The site on this archaeal glutaredoxin domain-containing protein posed a mixed chemical problem. Nonpolar side chains lay among charged groups and open loop backbone, so a binder had to cover greasy surface without stranding polar atoms. Nothing was measured: all structures and outcomes here came from computational prediction.

Target: MRRRTMSIEIELFKTSECPKCEKVLKLIKQIGAECTIRNISEDPEAETDALMLNIFSAPALKKGDTLLRVKDIFPGGTLDEKKVKEFFSK

Starting 77-residue minibinder: SEDDFDFDEKMFRKQMKRFLELVKEAAKKGKAREMREIAADQIQNMREAVKEKGDKELEEEVEKFADEIDKELAKAA

In silico complex, binder last:
Amino acid sequence: MRRRTMSIEIELFKTSECPKCEKVLKLIKQIGAECTIRNISEDPEAETDALMLNIFSAPALKKGDTLLRVKDIFPGGTLDEKKVKEFFSK
Amino acid sequence: SEDDFDFDEKMFRKQMKRFLELVKEAAKKGKAREMREIAADQIQNMREAVKEKGDKELEEEVEKFADEIDKELAKAA
Repeated sequence: MRRRTMSIEIELFKTSECPKCEKVLKLIKQIGAECTIRNISEDPEAETDALMLNIFSAPALKKGDTLLRVKDIFPGGTLDEKKVKEFFSK
Repeated sequence: SEDDFDFDEKMFRKQMKRFLELVKEAAKKGKAREMREIAADQIQNMREAVKEKGDKELEEEVEKFADEIDKELAKAA
């Protein structure tokens, strides 16, 4: 079964100085998943995409048309590991 | 606090500046009409974000930004 060839590309929108982004990256590594990094601080195209998606804070996770925003990933300020893992599993 | 979860002030201000640049580029390319609805939606989204945060200074910045957007699009009309 080729699970990774069936997956839609997942993008992580981050800024350069982003402790919450580092927590998400650590979790992604722990579950053996991968994502494309979109650094808003360094890449004008990433900044434009974030703007047009109304991403006003980092991190955000995008998979096709589905977007997890900061409040979805960190409800009440705490990383929702289960929700992030499910996002990568779909 | 709740403000930190969906709103980064530095990122937001940078995005206002970036969007104004996109509007200026669209106007130069003769695409101001297409940009009008996009800009109206974007300005409204930004207004709602800053109102939730309750930051009066930033609310004024968004209205000034909206005025600048309107001026740029009017020049191209």

The binder began with its N-terminal loop along the target's loops and two helices facing target Leu51 and Phe56. Each trial modified the best design so far, and swaps always refer to binder residues.

## Trial 1

Compared with the starting design, the binder carrying D4E, F12L, R18V and A49L showed a large predicted loss of affinity. No reliable complex emerged. Binder Phe12 and Ala49 had rested against target Phe56, and binder Arg18 had hydrogen-bonded to target Thr48, but no single swap could be blamed.

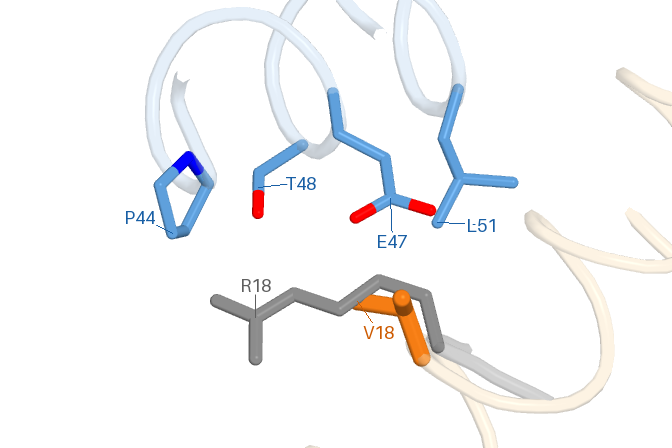
R18V overlaid on the earlier pose near target Glu47, Thr48 and Leu51, with the old side chain gray, the new orange and target residues blue. Here and below, any dashes link polar atoms that lie close in one sampled model; the description keeps to bonds found in a majority of the models.

## Trial 2

Carrying I38W, the binder was predicted to attach about as firmly. On the second helix, tryptophan packed against target Met52, which isoleucine had only grazed, but binder Asp6 stopped packing against target Lys71. Ile38 stayed.

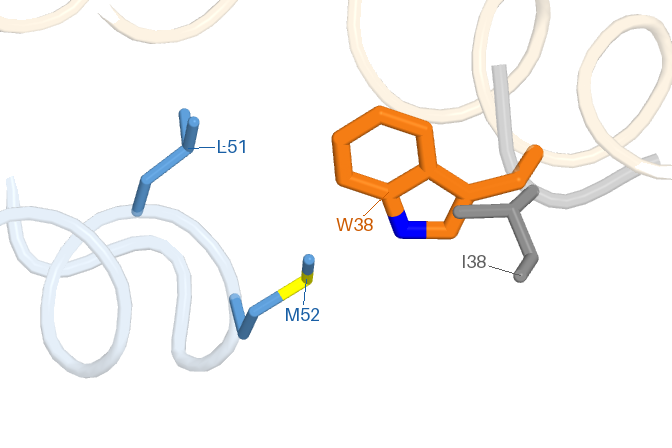
I38W beside target Leu51 and Met52.

## Trial 3

Introducing F5K and Q15L improved predicted binding, and both were kept. Loop position 5 gave up its contact with target Gly77. On the first helix, Leu15 traded glutamine's hydrogen bond to the target Ile55 backbone for packing against target Glu47, Leu51 and Phe56. Binder Lys14 and Glu52 gained salt bridges, while binder Asp8 lost a backbone bond. Better nonpolar coverage plausibly helped, though neither swap was tested alone.

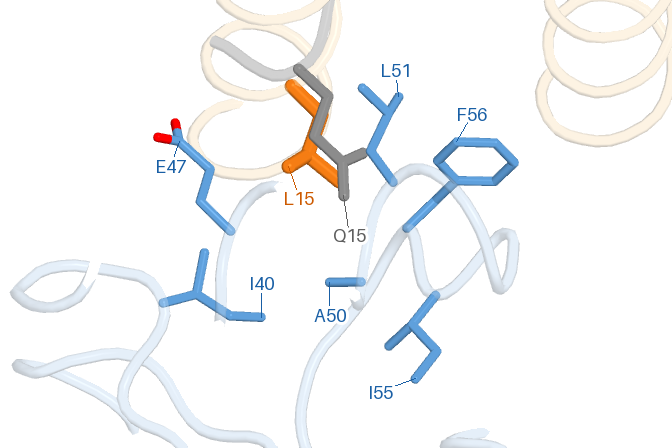
Q15L among target Glu47, Leu51, Ile55 and Phe56.

## Trial 4

F19Y was predicted to be unfavorable and was dropped. The first-helix ring still met target Leu51 and also reached Met52, so lost packing was not the explanation. The added hydroxyl may have suited these nonpolar neighbors poorly.

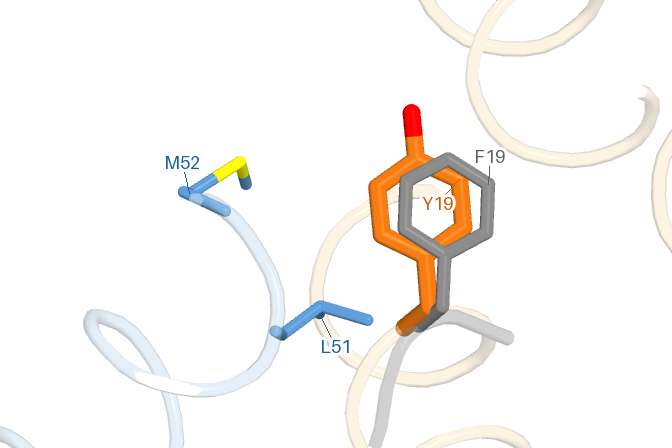
F19Y beside target Leu51 and Met52.

## Trial 5

I38V with Q42W was expected to make a much looser binder, and the pair was discarded. No dependable pose remained. Second-helix Gln42 had hydrogen-bonded to target Asn54 and the Leu51 backbone. A bulky indole might have disrupted that polar spot, although valine's contribution was unresolved.

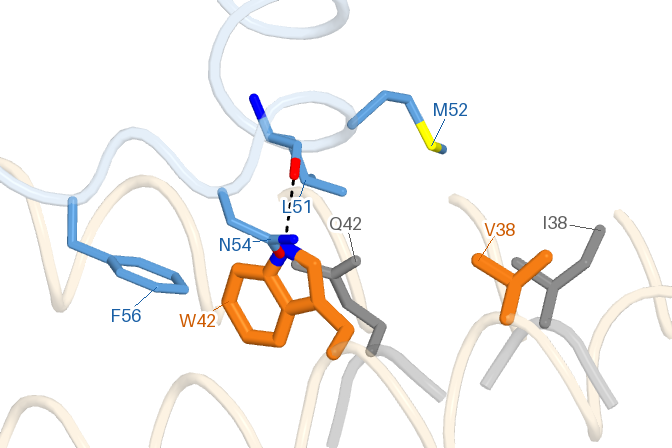
Q42W and I38V near target Leu51, Met52, Asn54 and Phe56.

## Trial 6

Relative to the best design so far, the binder carrying E52T showed essentially unchanged predicted affinity. Threonine removed the second helix's salt bridge to target Lys71, suggesting that this ion pair was worth little, as is common near water. Binder Glu52 stayed.

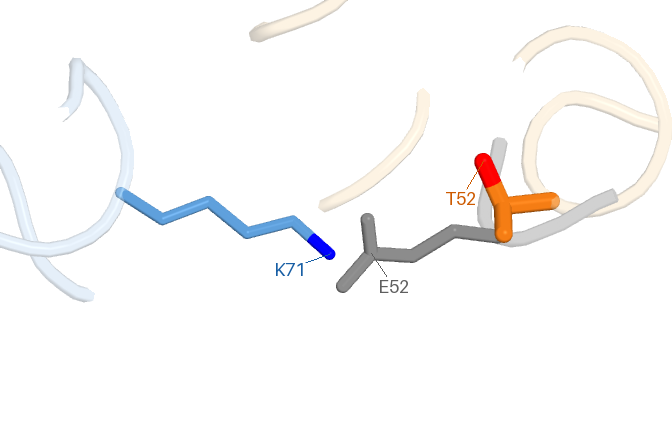
E52T near target Lys71.

## Trial 7

Carrying M46S, the binder was predicted to attach far less firmly, with no credible pose. Second-helix Met46 had lain against target Phe56. Small, polar serine probably left that ring uncovered and may also have loosened the binder's core. Methionine was retained.

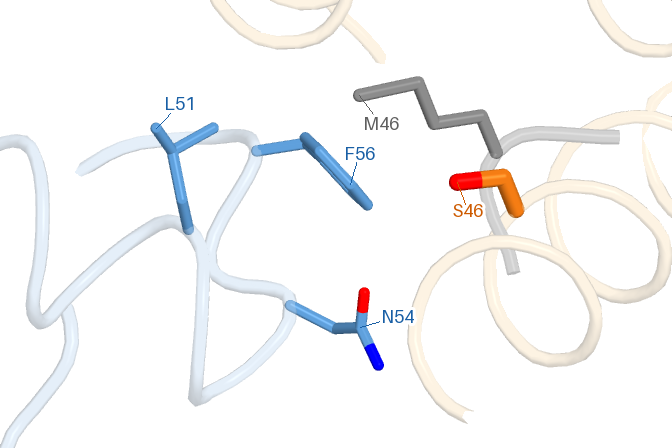
M46S near target Leu51, Asn54 and Phe56.

## Trial 8

Introducing K14R and N45S brought a decline in predicted binding, and neither was adopted. First-helix Arg14 preserved the salt bridge to target Glu47 but lost contact with Ile40. Second-helix Ser45 still touched target Phe56 but lost asparagine's hydrogen bond and packing with Asn54. Either loss could have contributed.

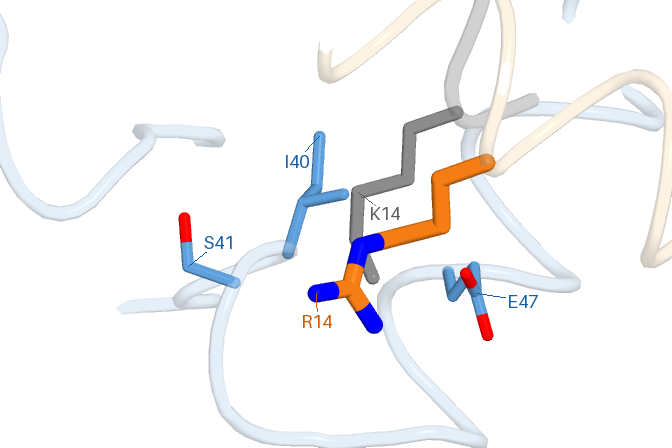
K14R beside target Ile40, Ser41 and Glu47.

## Trial 9

F12D was predicted to be strongly unfavorable, leaving the complex poorly defined. First-helix Phe12 had packed against target Phe56, and aspartate presumably replaced that aromatic contact with a charge that was costly to bury. Phenylalanine stayed.

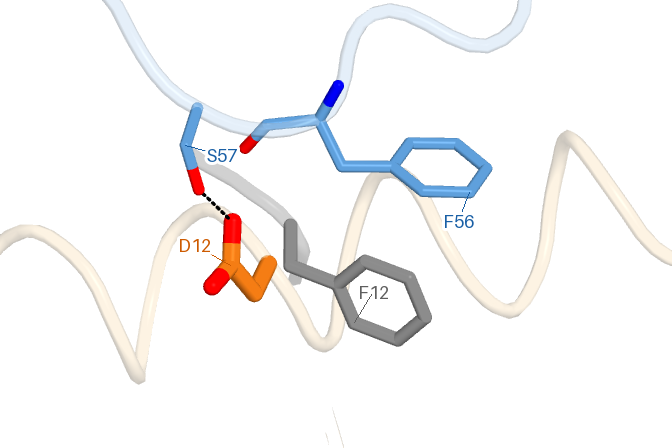
F12D near target Phe56 and Ser57.

## Trial 10

R18K was expected to make the binder neither tighter nor looser. On the first helix, lysine lost the hydrogen bond to target Thr48 but packed against Leu51 as well as Glu47. Either long, positive side chain seemed adequate, and arginine remained.

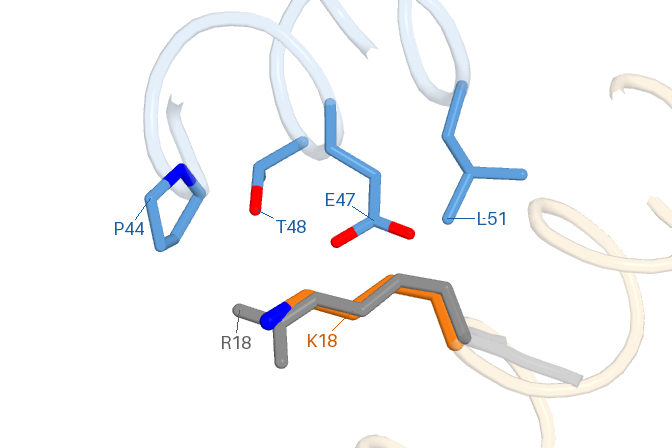
R18K among target Glu47, Thr48 and Leu51.

## Trial 11

Against the best design so far, the binder carrying M11F and F12Y showed a large predicted loss of affinity and was rejected. Its placement became uncertain. First-helix Met11 had nestled among target Thr15, Ile40 and the Ile55–Ala58 loop. A rigid ring there, or a hydroxyl beside target Phe56, may have fitted badly.

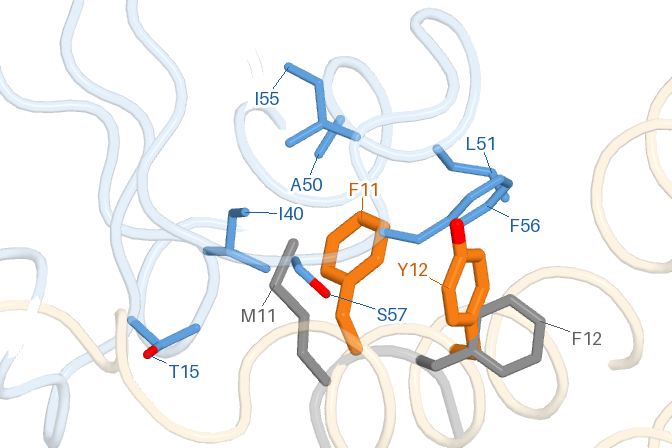
M11F and F12Y overlaid on the earlier pose near target Thr15, Ile40 and Phe56.

## Trial 12

Carrying M11L, the binder was predicted to attach more firmly, and this became the best design so far. Leucine kept target Thr15, Ile40, Phe56 and Ser57 but no longer reached Ile55 or Ala58, and binder Asn45 lost its hydrogen bond. The contacts did not explain the gain, though leucine's lower flexibility may have helped.

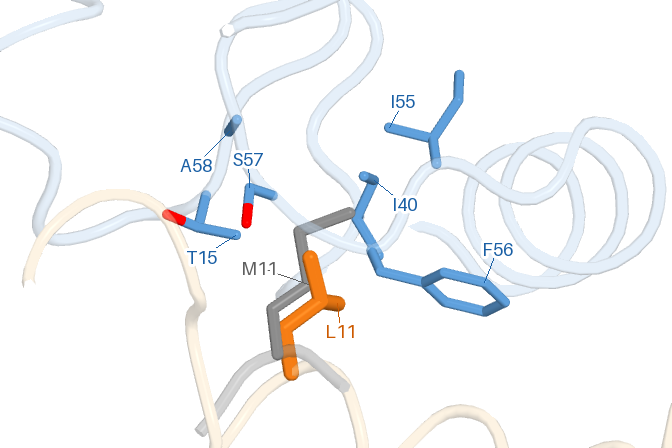
M11L among target Thr15, Ile40, Phe56 and Ser57.

## Trial 13

Introducing L11V and L15I caused a steep decline in predicted binding, with no trustworthy arrangement. Both leucines had touched target Phe56, and both were retained. The replacements were nonpolar too, but branching close to the backbone may have spoiled the fit or destabilized the helix.

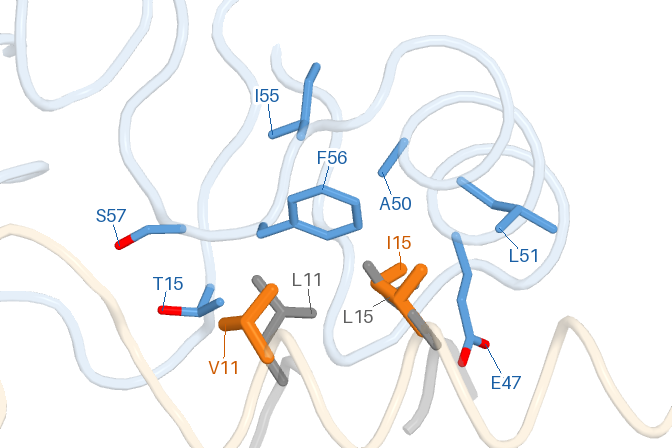
L15I and L11V near target Thr15, Leu51 and Phe56.

## Trial 14

D6Y was predicted to be favorable and was carried forward. In the binder's loop, Asp6 had formed a salt bridge with target Lys20 and a backbone hydrogen bond to Ser57. Tyrosine instead packed against target Val70 and Lys71 and hydrogen-bonded to the backbone of Phe74, Gly76 and Gly77. A ring with a polar tip apparently suited this mixed surface, even though binder Asp8 also lost its bond to target Ser57.

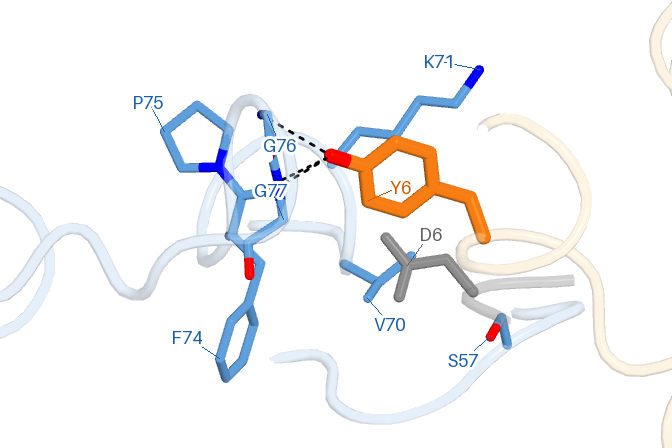
D6Y beside target Val70, Lys71, Phe74, Gly76 and Gly77.

## Trial 15

K10A was expected to leave the binder about as tight as before. Neither side chain at this first-helix position made lasting contact with the target, and lysine stayed.

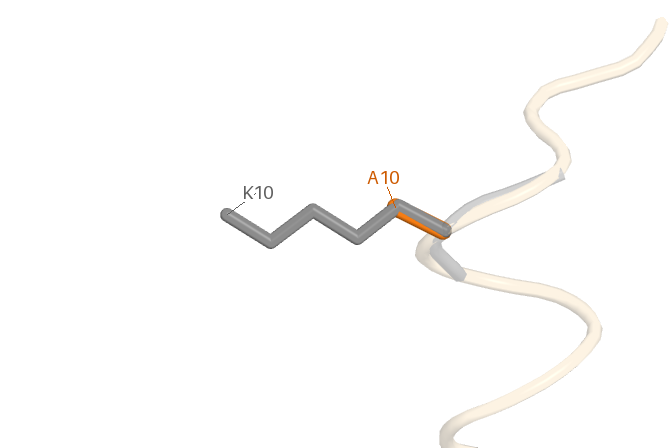
K10A, with no target residue close enough to draw.

## Trial 16

Compared with the best design so far, the binder carrying F7L showed a predicted gain in affinity and replaced it. Phenylalanine had only brushed target Ser57, and leucine only brushed Ser57 and Phe56. However, binder Asp8 regained its backbone-to-backbone hydrogen bond with target Phe56, suggesting that the loop had settled better. The binder's links to target Gly77 (from Tyr6) and Lys71 (from Glu52) were lost.

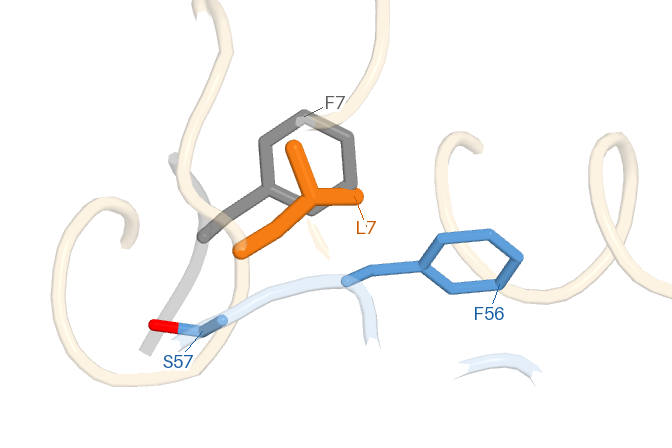
F7L near target Phe56 and Ser57.

## Trial 17

Carrying Q42N, the binder was predicted to attach less firmly, so glutamine stayed. Asparagine, one methylene shorter, lost the hydrogen bonds to target Asn54 and the Leu51 backbone. New packing of binder Ile38 against target Met52 apparently did not compensate.

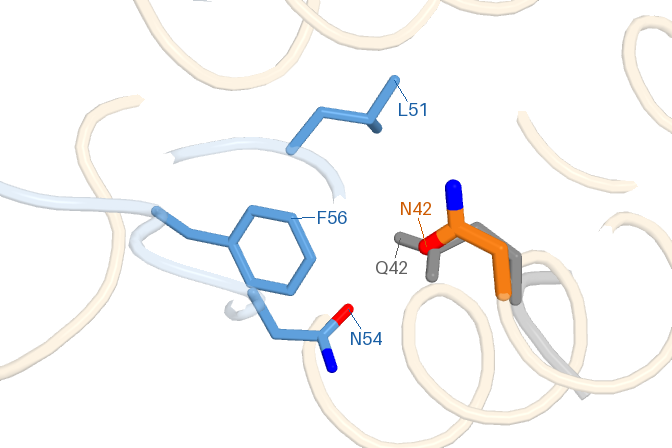
Q42N near target Leu51, Asn54 and Phe56.

## Trial 18

Introducing K14R, F19L, Q42N and A77S improved predicted binding, and all four were kept. Arg14 held the salt bridge to target Glu47 and added a hydrogen bond to the Ser41 backbone. Leu19 maintained packing against target Leu51, and terminal Ser77 made no stable contact. Asn42 lost target Leu51 but this time bonded to Asn54, as did binder Asn45, while binder Ile38 met target Met52. Credit could not be assigned, but Q42N had hurt alone, so its effect may have depended on its partners.

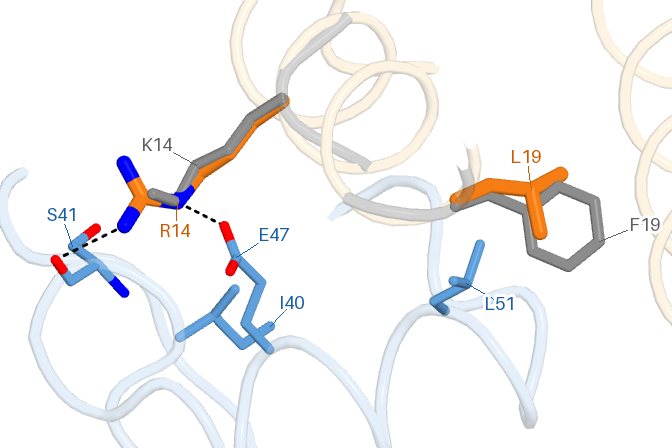
K14R and F19L near target Ile40, Ser41, Glu47 and Leu51.

## Trial 19

D8S, L11F, R18Y and I38M together were predicted to be highly unfavorable and were discarded. No convincing complex formed. The original residues had contacted target Phe56, Ile40, Glu47 and Met52, respectively. Phenylalanine at position 11 again accompanied a large loss, but was never tested alone.

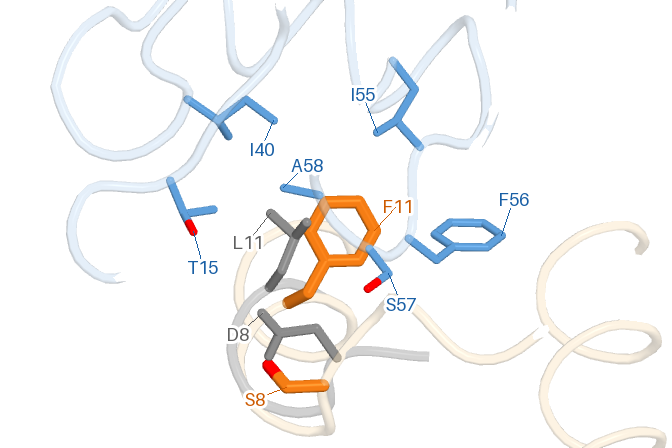
L11F and D8S overlaid on the earlier pose near target Thr15, Ile40, Phe56 and Ser57.

## What the predictions favored

The best design came from trial 18. It carried F5K, D6Y, F7L, M11L, K14R, Q15L, F19L, Q42N and A77S, had a confidently modelled interface, and was predicted to bind far better than the start.

Final sequence: SEDDKYLDEKLFRRLMKRLLELVKEAAKKGKAREMREIAADNIQNMREAVKEKGDKELEEEVEKFADEIDKELAKAS

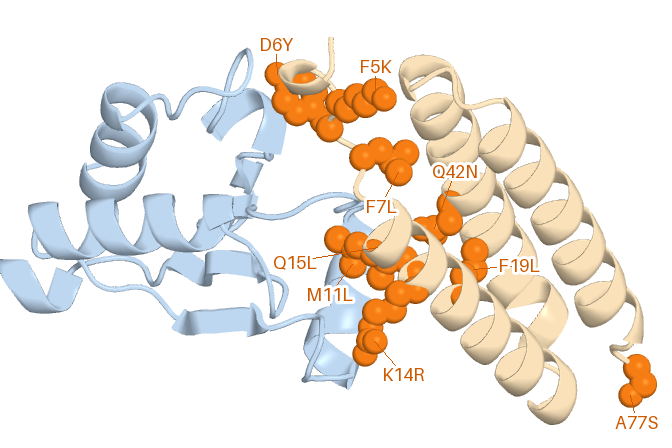
The final complex, with the target pale blue, the binder pale orange and side chains differing from the start as orange spheres.

The predictions favored a nonpolar collar around target Phe56, built from binder Leu11, Phe12, Leu15, Met46 and Ala49, with Leu15 and Leu19 covering target Leu51. Polar groups bordered it: long, positive side chains at binder positions 14 and 18 faced target Glu47, and amides at 42 and 45 faced target Asn54. In the binder's loop, the predictions preferred tyrosine at 6, reaching the target's Phe74–Gly76 backbone, and leucine at 7, beside the backbone bond from Asp8 to target Phe56. Binder positions 10, 38 and 52 tolerated the single swaps tried.

The clearest things to avoid were aspartate at 12 and serine at 46, followed by tyrosine at 19 and Q42N on its own. Phenylalanine or valine at 11, isoleucine at 15 and tryptophan at 42 were also suspect, although each appeared only alongside other swaps.